# Nanobody variants against a SPOR domain-containing protein

The target was a SPOR domain-containing protein from Pseudoxanthomonas.

Target sequence: MRREQKQVFLLHLGSRQSIGPDDLRVIWATACESGDVHVSRRVQQSSVDGTRPCYGLWVRRTFNRVAAEERLRAMLDARGYLFTLTPMPI

Starting nanobody, numbered sequentially along the chain like the target: EVQLVESGGGLVQPGGSLTLSCAASGFTLSDYAVAWYRQAPGKKRELVAYIYKNGDPDYMKSVKGRFTISRDNAKNSVYLQMNSLRAEDTAVYYCAALDAVTNGFYWGQGTLVTVSS

A model of the two together, with the target as the first chain:
């Protein structure tokens, strides 16, 4: 594989919320305007007062990070999610 | 050969309605989620609505309650019903199909919607 995947965001949802992996991949790909994306679920979760689902959001190529973030936040907000989106260094 | 074609755009008065179609050829659209985007002159392209493989829709806040996205797998097509149209809905509308398994992401060429008196 010639291109490396880079994690560009870490997504935390509210403790009673979840997104299925296929749905999240659709959401992330739609936000990036690209099918060359990946989502991962973090295996380590806080057990203190409700586990918050945590996901890595990955890309394989250069993308418009600002536009992708704007669309992602709008999509999550439109579905009523509580979330924290942490950017990773590029 | 893979092709995705939008149609149904045109000139409409404020408060009017239009139905946009997104038809696929060369591949089976039922294997794809489909999104509608739009781009108004001088603005960034923005997401409008999207529909999962199973037919569940989602909408951006700017169109929720006015637009309906649907799919007809037998016709290999997705539709965007636009009601209560406003001047700010004027844009070129694009459909895009994505398959997370094959990394496929296909764009149509766009169809123009103009909402004007």
């Amino acid at each position: 594989m010639r291109r490396e995947q880079k994690q560009v965001f870490l997504l935390h949802l509210g403790s009673r919320q979840s997104i299925g992996p296929d749905d999240l991949r659709v959401i992330w790909a739609t936000a990036c305007e690209s099918g060359d994306v990946h989502v991962s679920r973090r295996v380590q979760q806080s057990s203190v007062d409700g586990t918050r689902p945590c996901y890595g959001l990955w890309v394989r190529r250069t993308f418009n990070r600002v536009a992708a973030e704007e669309r992602l936040r709008a999509m999550l907000d439109a579905r009523g999610y509580l979330f924290t989106l942490t950017p990773m260094p590029i | 050969e893979v092709q995705l074609v939008e149609s149904g755009g045109g000139l409409v008065q404020p408060g009017g309605s239009l139905t946009l179609s997104c038809a696929a050829s060369g591949f089976t659209l039922s294997d794809y989620a489909v999104a509608w985007y739009r781009q108004a002159p001088g603005k960034k392209r923005e997401l409008v609505a999207y529909i999962y493989k199973n037919g569940d829709p989602d909408y951006m806040k700017s169109v929720k309650g006015r637009f309906t996205i649907s799919r007809d797998n037998a016709k290999n097509s997705v539709y965007l019903q636009m009601n209560s149209l406003r001047a700010e809905d004027t844009a070129v509308y694009y459909c895009a199909a994505l398959d997370a398994v094959t990394n496929g992401f296909y764009w149509g060429q766009g169809t123009l919607v103009t909402v004007s008196s």

All structures and binding outcomes here were computed, and none was measured experimentally.

## CDR2 and CDR3 contacts

The first candidate carried Y52L in the binder's CDR2, and our calculations indicated that it strongly disfavored complex formation. In the parent, at this point the starting design, Y52 lay against the target's helical residues D23 and V26. With leucine there, the binder could not be placed reliably. Leucine is hydrophobic but has neither the flat ring nor the hydroxyl, so a greasy side chain was apparently not enough.

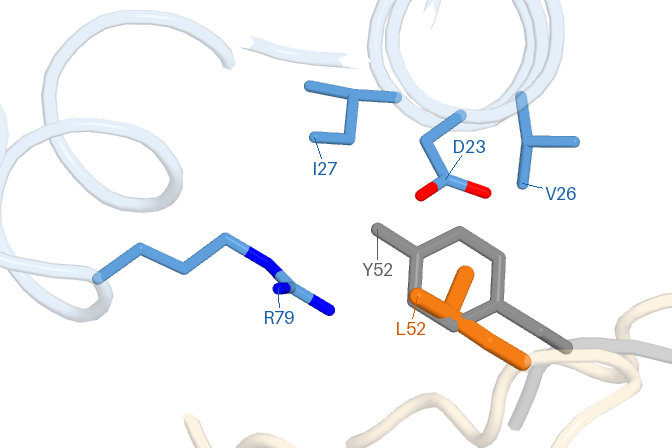
Y52L is shown with the old side chain in gray, the new one in orange, and target residues D23, V26, I27 and R79 in blue. These views use one predicted model apiece and draw its polar contacts as dashes; a bond that most other predictions lack is treated as absent in the text.

Taken alone, F105M in CDR3 was expected to bind far less tightly than the parent. F105 had covered the target loop formed by E33, S34 and G35, whereas the methionine variant gave no trustworthy complex. A rigid ring may rest on this loop better than a flexible chain can.

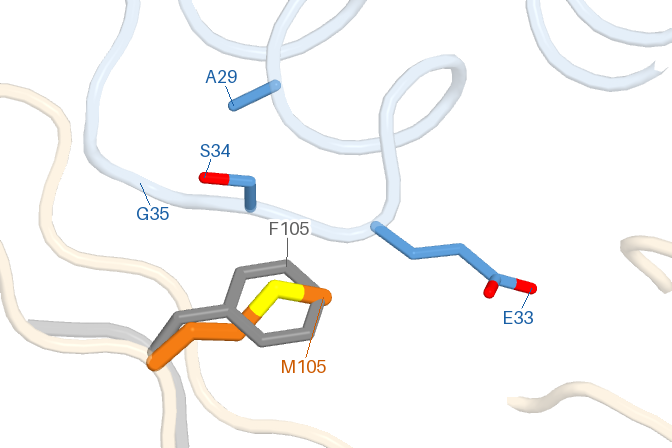
F105M is shown with target residues A29, E33, S34 and G35.

N103H, also in CDR3, was a large predicted loss for binding. Asparagine had rested against target G35, and histidine made hydrogen bonds to that residue's backbone and to target R25. Elsewhere, however, binder K61 lost its salt bridge to target D77, and binder L98 came away from target V26. The new bonds may have come at the expense of the wider fit.

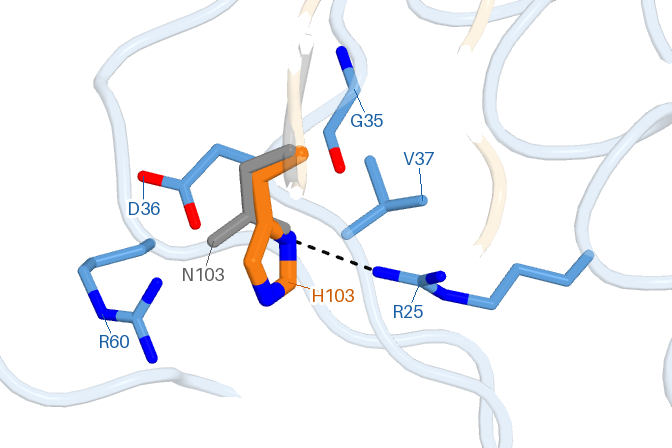
N103H is shown near target residues R25, G35, D36, V37 and R60.

The model suggested that F105Y left affinity far lower than before. The replacement added only a hydroxyl to the ring that had lain over target E33 to G35, yet no dependable binding arrangement emerged. The site may lack either room or a hydrogen-bonding partner for a polar tip.

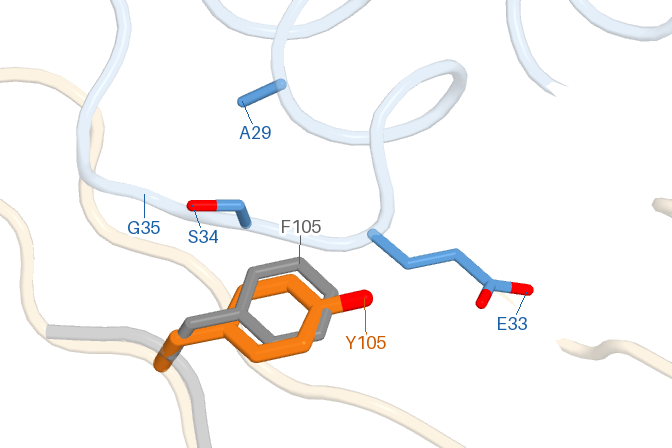
F105Y is shown beside target A29 and the E33 to G35 loop.

The CDR3 replacement L98T was predicted to weaken binding greatly. Leucine had touched V26 and A29 on the target helix, and with threonine the binder's position became uncertain. The shorter, more polar side chain probably covered this nonpolar patch poorly.

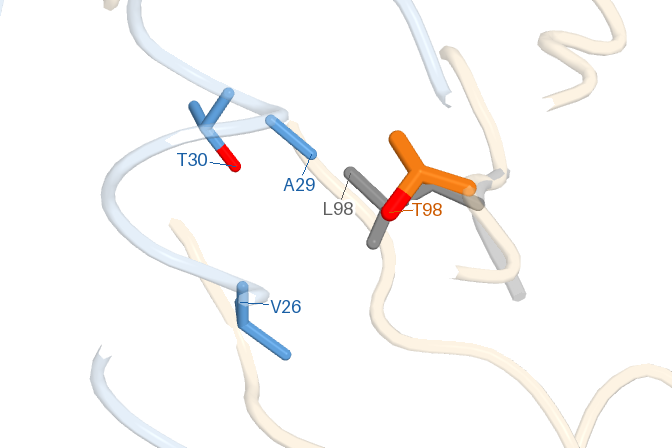
L98T is shown laid onto the parent's pose, with target residues V26, A29 and T30.

## Around target V26

For A33S in CDR1, our calculations indicated that complex formation was strongly disfavored. The alanine methyl had sat against target V26, while the serine variant could not be docked with confidence. Since the size changed little, the likelier cost was bringing a hydroxyl up to a hydrophobic side chain.

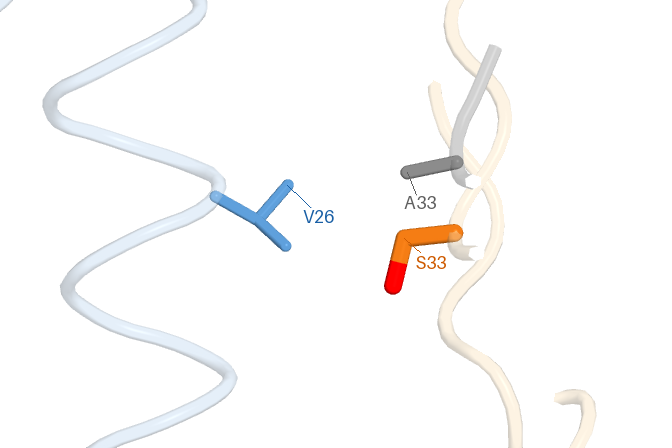
A33S is shown with target V26.

On its own, the Y52N variant was expected to bind much less tightly than the parent. It removed the ring that had met target D23 and V26, and left no reliable complex to inspect. A small amide thus did not substitute for tyrosine any more than leucine had, which suggested a need for a broad aromatic surface.

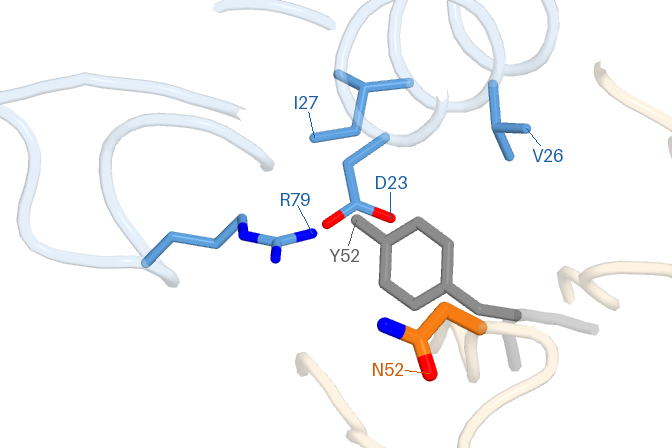
Y52N is shown among target residues D23, V26, I27 and R79.

## Target R79 and the G35 loop

D58E in CDR2 together with N103T in CDR3 was a large computed loss for binding. Glutamate preserved the packing and salt bridge that aspartate had made with target R79. Threonine touched target D36 where asparagine had touched G35, and the backbone of binder T102 gained a hydrogen bond to target R25. These contacts did not explain the drop, and neither replacement could be blamed separately.

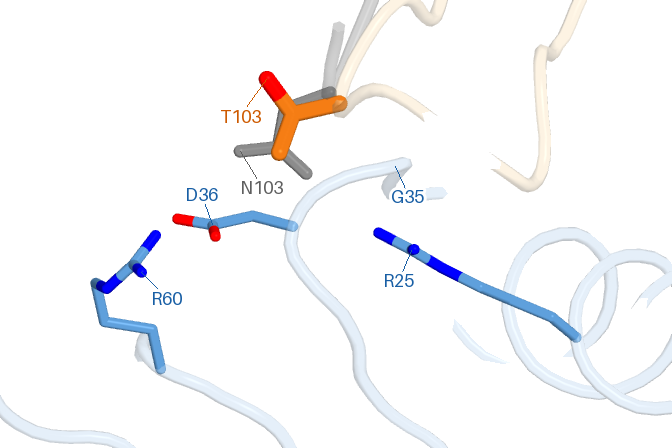
N103T is shown with target residues R25, G35, D36 and R60.

The model suggested that Y52D combined with N103T left affinity much lower. The parent's residues had contacted target D23 and V26, and target G35, respectively, but the variant had no convincing placement. Losing the ring and bringing a carboxylate near target D23 were plausible costs, although N103T may also have contributed. The starting design remained the parent.

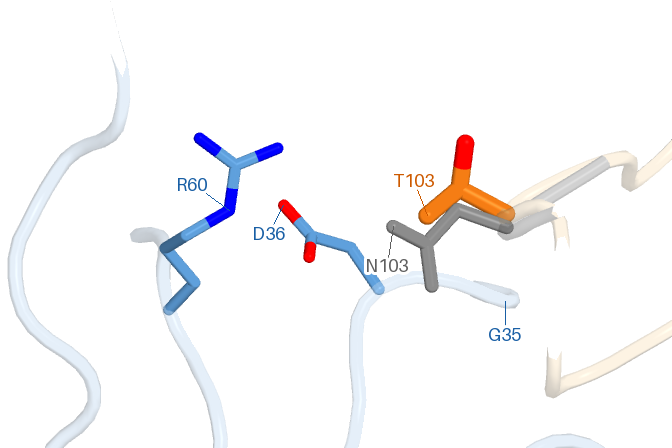
N103T is shown beside target residues G35, D36 and R60.

The adjacent CDR2 replacements D58T and Y59H were predicted to strengthen binding, and both were carried forward in a new parent. T58 gave up the aspartate's salt bridge to target R79 but hydrogen-bonded to it and lay against both A78 and R79. H59, like the tyrosine before it, only grazed target A78.

Nearby, binder D56 took up a salt bridge with target R79 and binder Y52 gained a hydrogen bond to the target D23 backbone, while the bridge from binder K61 to target D77 disappeared. Threonine's methyl and hydroxyl seemed well suited to an alanine beside an arginine, but the benefit could be assigned only to the pair.

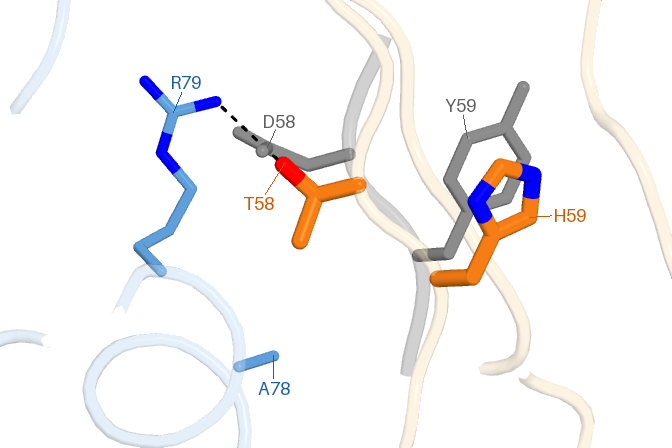
D58T and Y59H are shown with target residues A78 and R79.

Our calculations indicated that Y50T with N103D disfavored complex formation relative to this new parent. Binder Y50 had pressed against target I27 and M75, whereas threonine only skimmed V26, T30 and M75. Binder N103 had hydrogen-bonded to target R25 in this parent, and aspartate instead lay on target G35, close to the like charge of D36.

Binder Y52 also switched its hydrogen bond from target D23 to R79, and binder D56 lost its salt bridge. Thinner packing and charge repulsion could each have contributed, and neither replacement was kept.

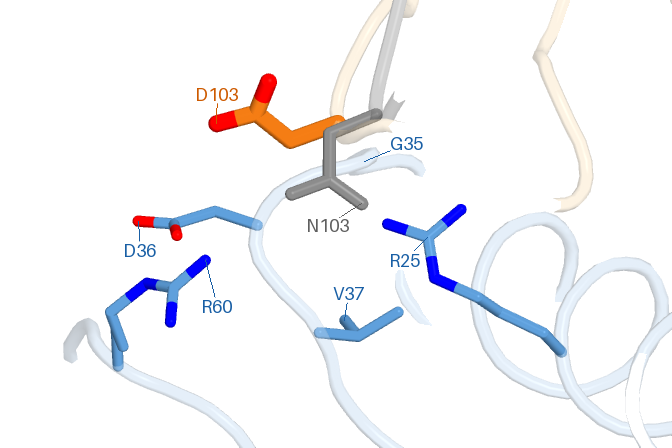
N103D is shown near target residues R25, G35, D36, V37 and R60.

## The target helix from D22 to T30 and the adjoining loop

Taken alone, L98Y was expected to bind more tightly than the parent, and it joined D58T and Y59H in the next parent. Tyrosine retained leucine's contacts with target V26 and A29 and also reached R25 and G35, although the backbone of binder D99 lost a hydrogen bond to target R25. The ring probably helped by spanning helix and loop, consistent with the poor result for the short threonine.

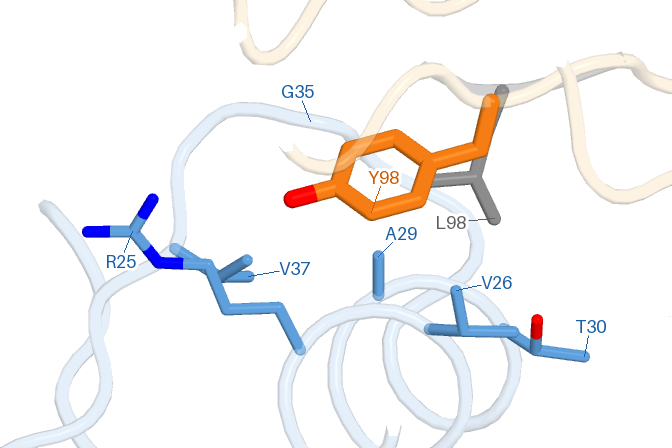
L98Y is shown with target residues R25, V26, A29, T30, G35 and V37.

Y98W paired with A100R in CDR3 was a large predicted loss for binding. Tryptophan still touched target V26, A29 and G35, but no longer R25. Binder A100 had nestled against target D22 and R25, with a backbone hydrogen bond to R25, and arginine exchanged all this for a salt bridge to D22. A charge pair may have been poor compensation for the close fit around target R25, though the two effects were not separated.

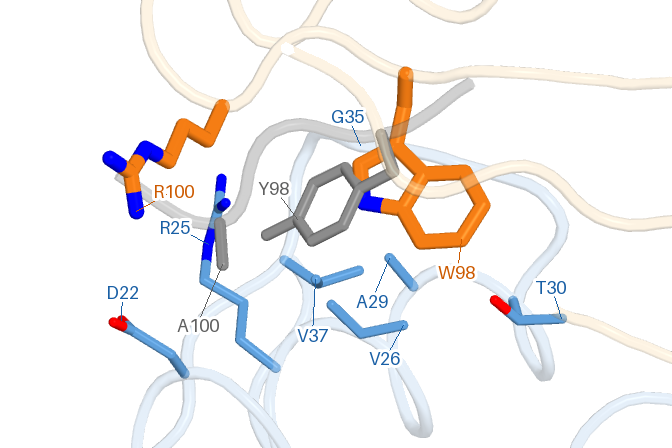
Y98W and A100R are shown with target residues including D22, R25, V26, A29 and G35.

The model suggested that Y52W left affinity lower than before. Tryptophan kept the tyrosine's contacts with target D23, V26 and R79 and added I27, but lacked the hydrogen bond to the D23 backbone. Binder framework residues R45 and L47 also gained contacts with target R71. An aromatic ring appeared to preserve the binding arrangement where smaller residues had not, while the extra bulk seemingly did not make up for the hydroxyl.

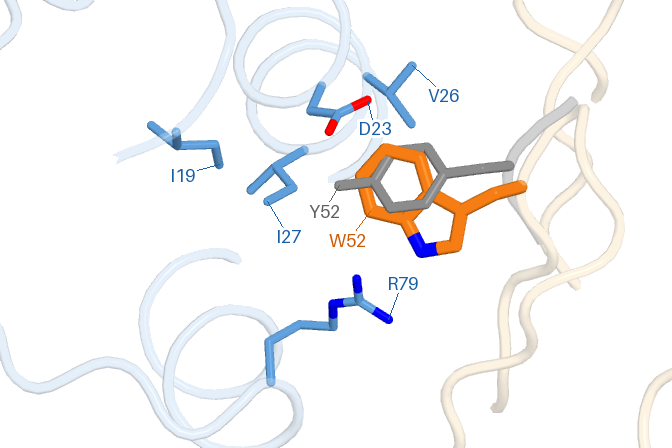
Y52W is shown among target residues I19, D23, V26, I27 and R79.

In the binder's CDR3, F105R was predicted to weaken binding sharply. Phenylalanine had covered target A29, E33, S34 and G35, whereas arginine touched only S34 and made no salt bridge with E33. Binder Y52 gained contact with target I27 but lost its hydrogen bond, and binder T58 and Y98 parted from target A78 and R25, respectively. Together with the methionine and tyrosine results, this pointed to a preference for a plain nonpolar ring.

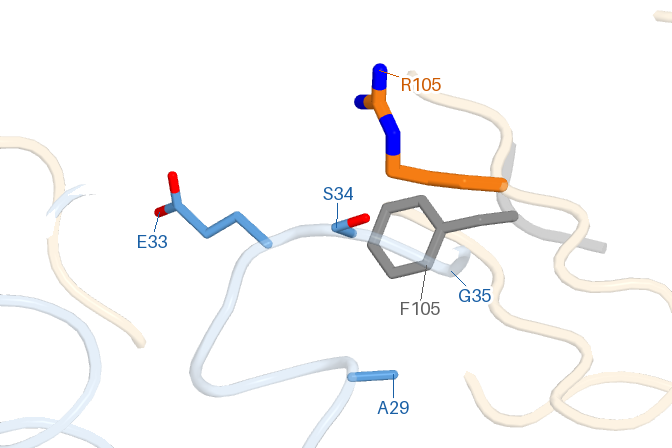
F105R is shown with target residues A29, E33, S34 and G35.

## CDR1 against the target helix

Our calculations indicated that A33Y strongly disfavored complex formation. Tyrosine touched target V26 as alanine had, but binder Y52 lost both its contact with that valine and its hydrogen bond to target D23. The backbone of binder R45 gained a hydrogen bond to target R71. The added ring probably crowded Y52 out of position.

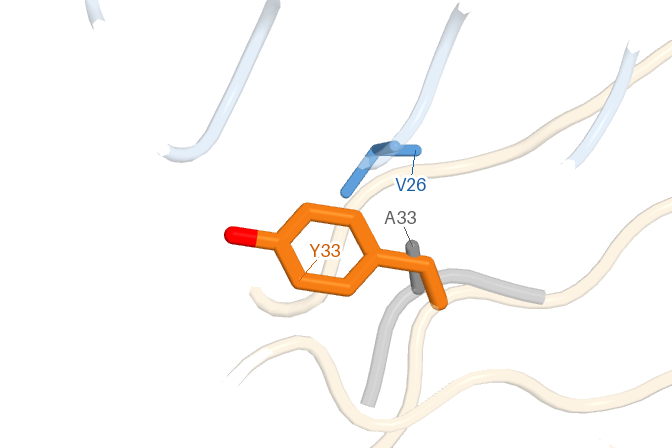
A33Y is shown beside target V26.

By itself, the A33V variant was expected to bind less tightly than the parent. Valine maintained the contact with target V26, and the binder framework gained contacts from Y37 and R45 to target R71 and from K44 to target A67. However, binder Y52 lost both its packing and its hydrogen bond at target D23, and binder D56 lost its bridge to target R79. Even modest added bulk seemed to disturb CDR2, though at a smaller cost than with tyrosine.

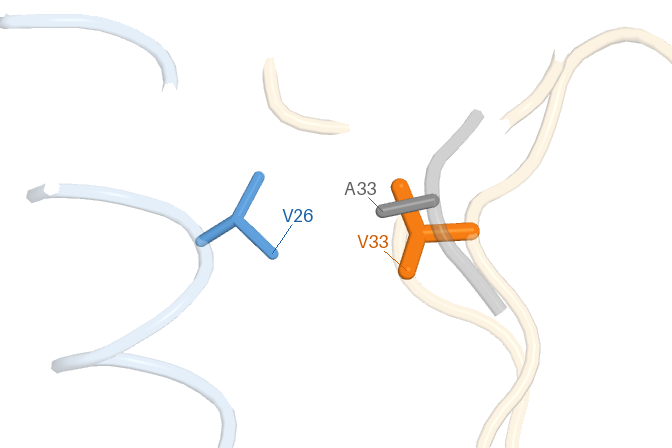
A33V is shown next to target V26.

## The whole interface

The best design overall carried D58T, Y59H and L98Y. Its predicted binding was far better than that of the start, and its interface was modelled with confidence.

Final sequence: EVQLVESGGGLVQPGGSLTLSCAASGFTLSDYAVAWYRQAPGKKRELVAYIYKNGDPTHMKSVKGRFTISRDNAKNSVYLQMNSLRAEDTAVYYCAAYDAVTNGFYWGQGTLVTVSS

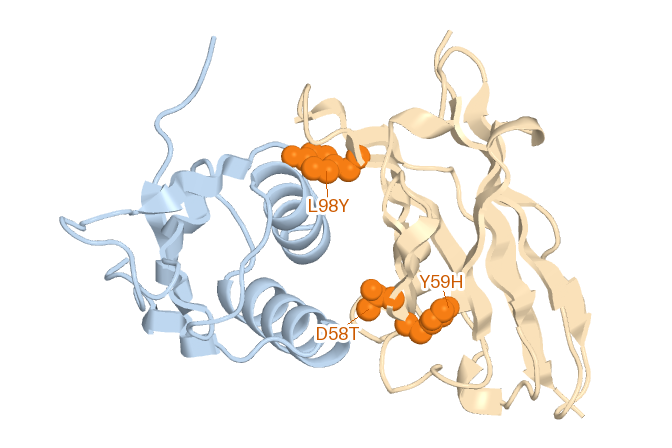
The final complex is shown with the target in pale blue, the binder in pale orange, and the side chains changed by D58T, Y59H and L98Y as orange spheres.

The predictions favored a binder that laid particular aromatic rings along the target helix around V26 and the loop from E33 to G35. Tyrosine at binder position 52 combined packing with a hydrogen bond to the target backbone, tyrosine at 98 spanned helix and loop, and phenylalanine at 105 covered the loop. Position 33 did best as alanine, small and nonpolar. Near target A78 and R79, the preferred binder combination was T58 with H59, with D56 supplying the countercharge.

Binder Y50 against target M75 and binder A100 against target D22 and R25 were retained, although each was varied only as part of a pair. The framework also contributed through untested positions: binder L47 and M60 made hydrophobic contacts around target M75, binder Y37, R45 and W107 gathered at target E33, and binder K44 paired with target E70.

The predictions argued against removing the rings at binder positions 52 and 105, shortening 98, adding polarity at 33 or 105, and enlarging 33. No candidate that replaced N103 was favored either. A new hydrogen bond, salt bridge or larger side chain was no guarantee of better predicted binding, particularly when the existing fit against target D23, R25 and V26 was given up for it.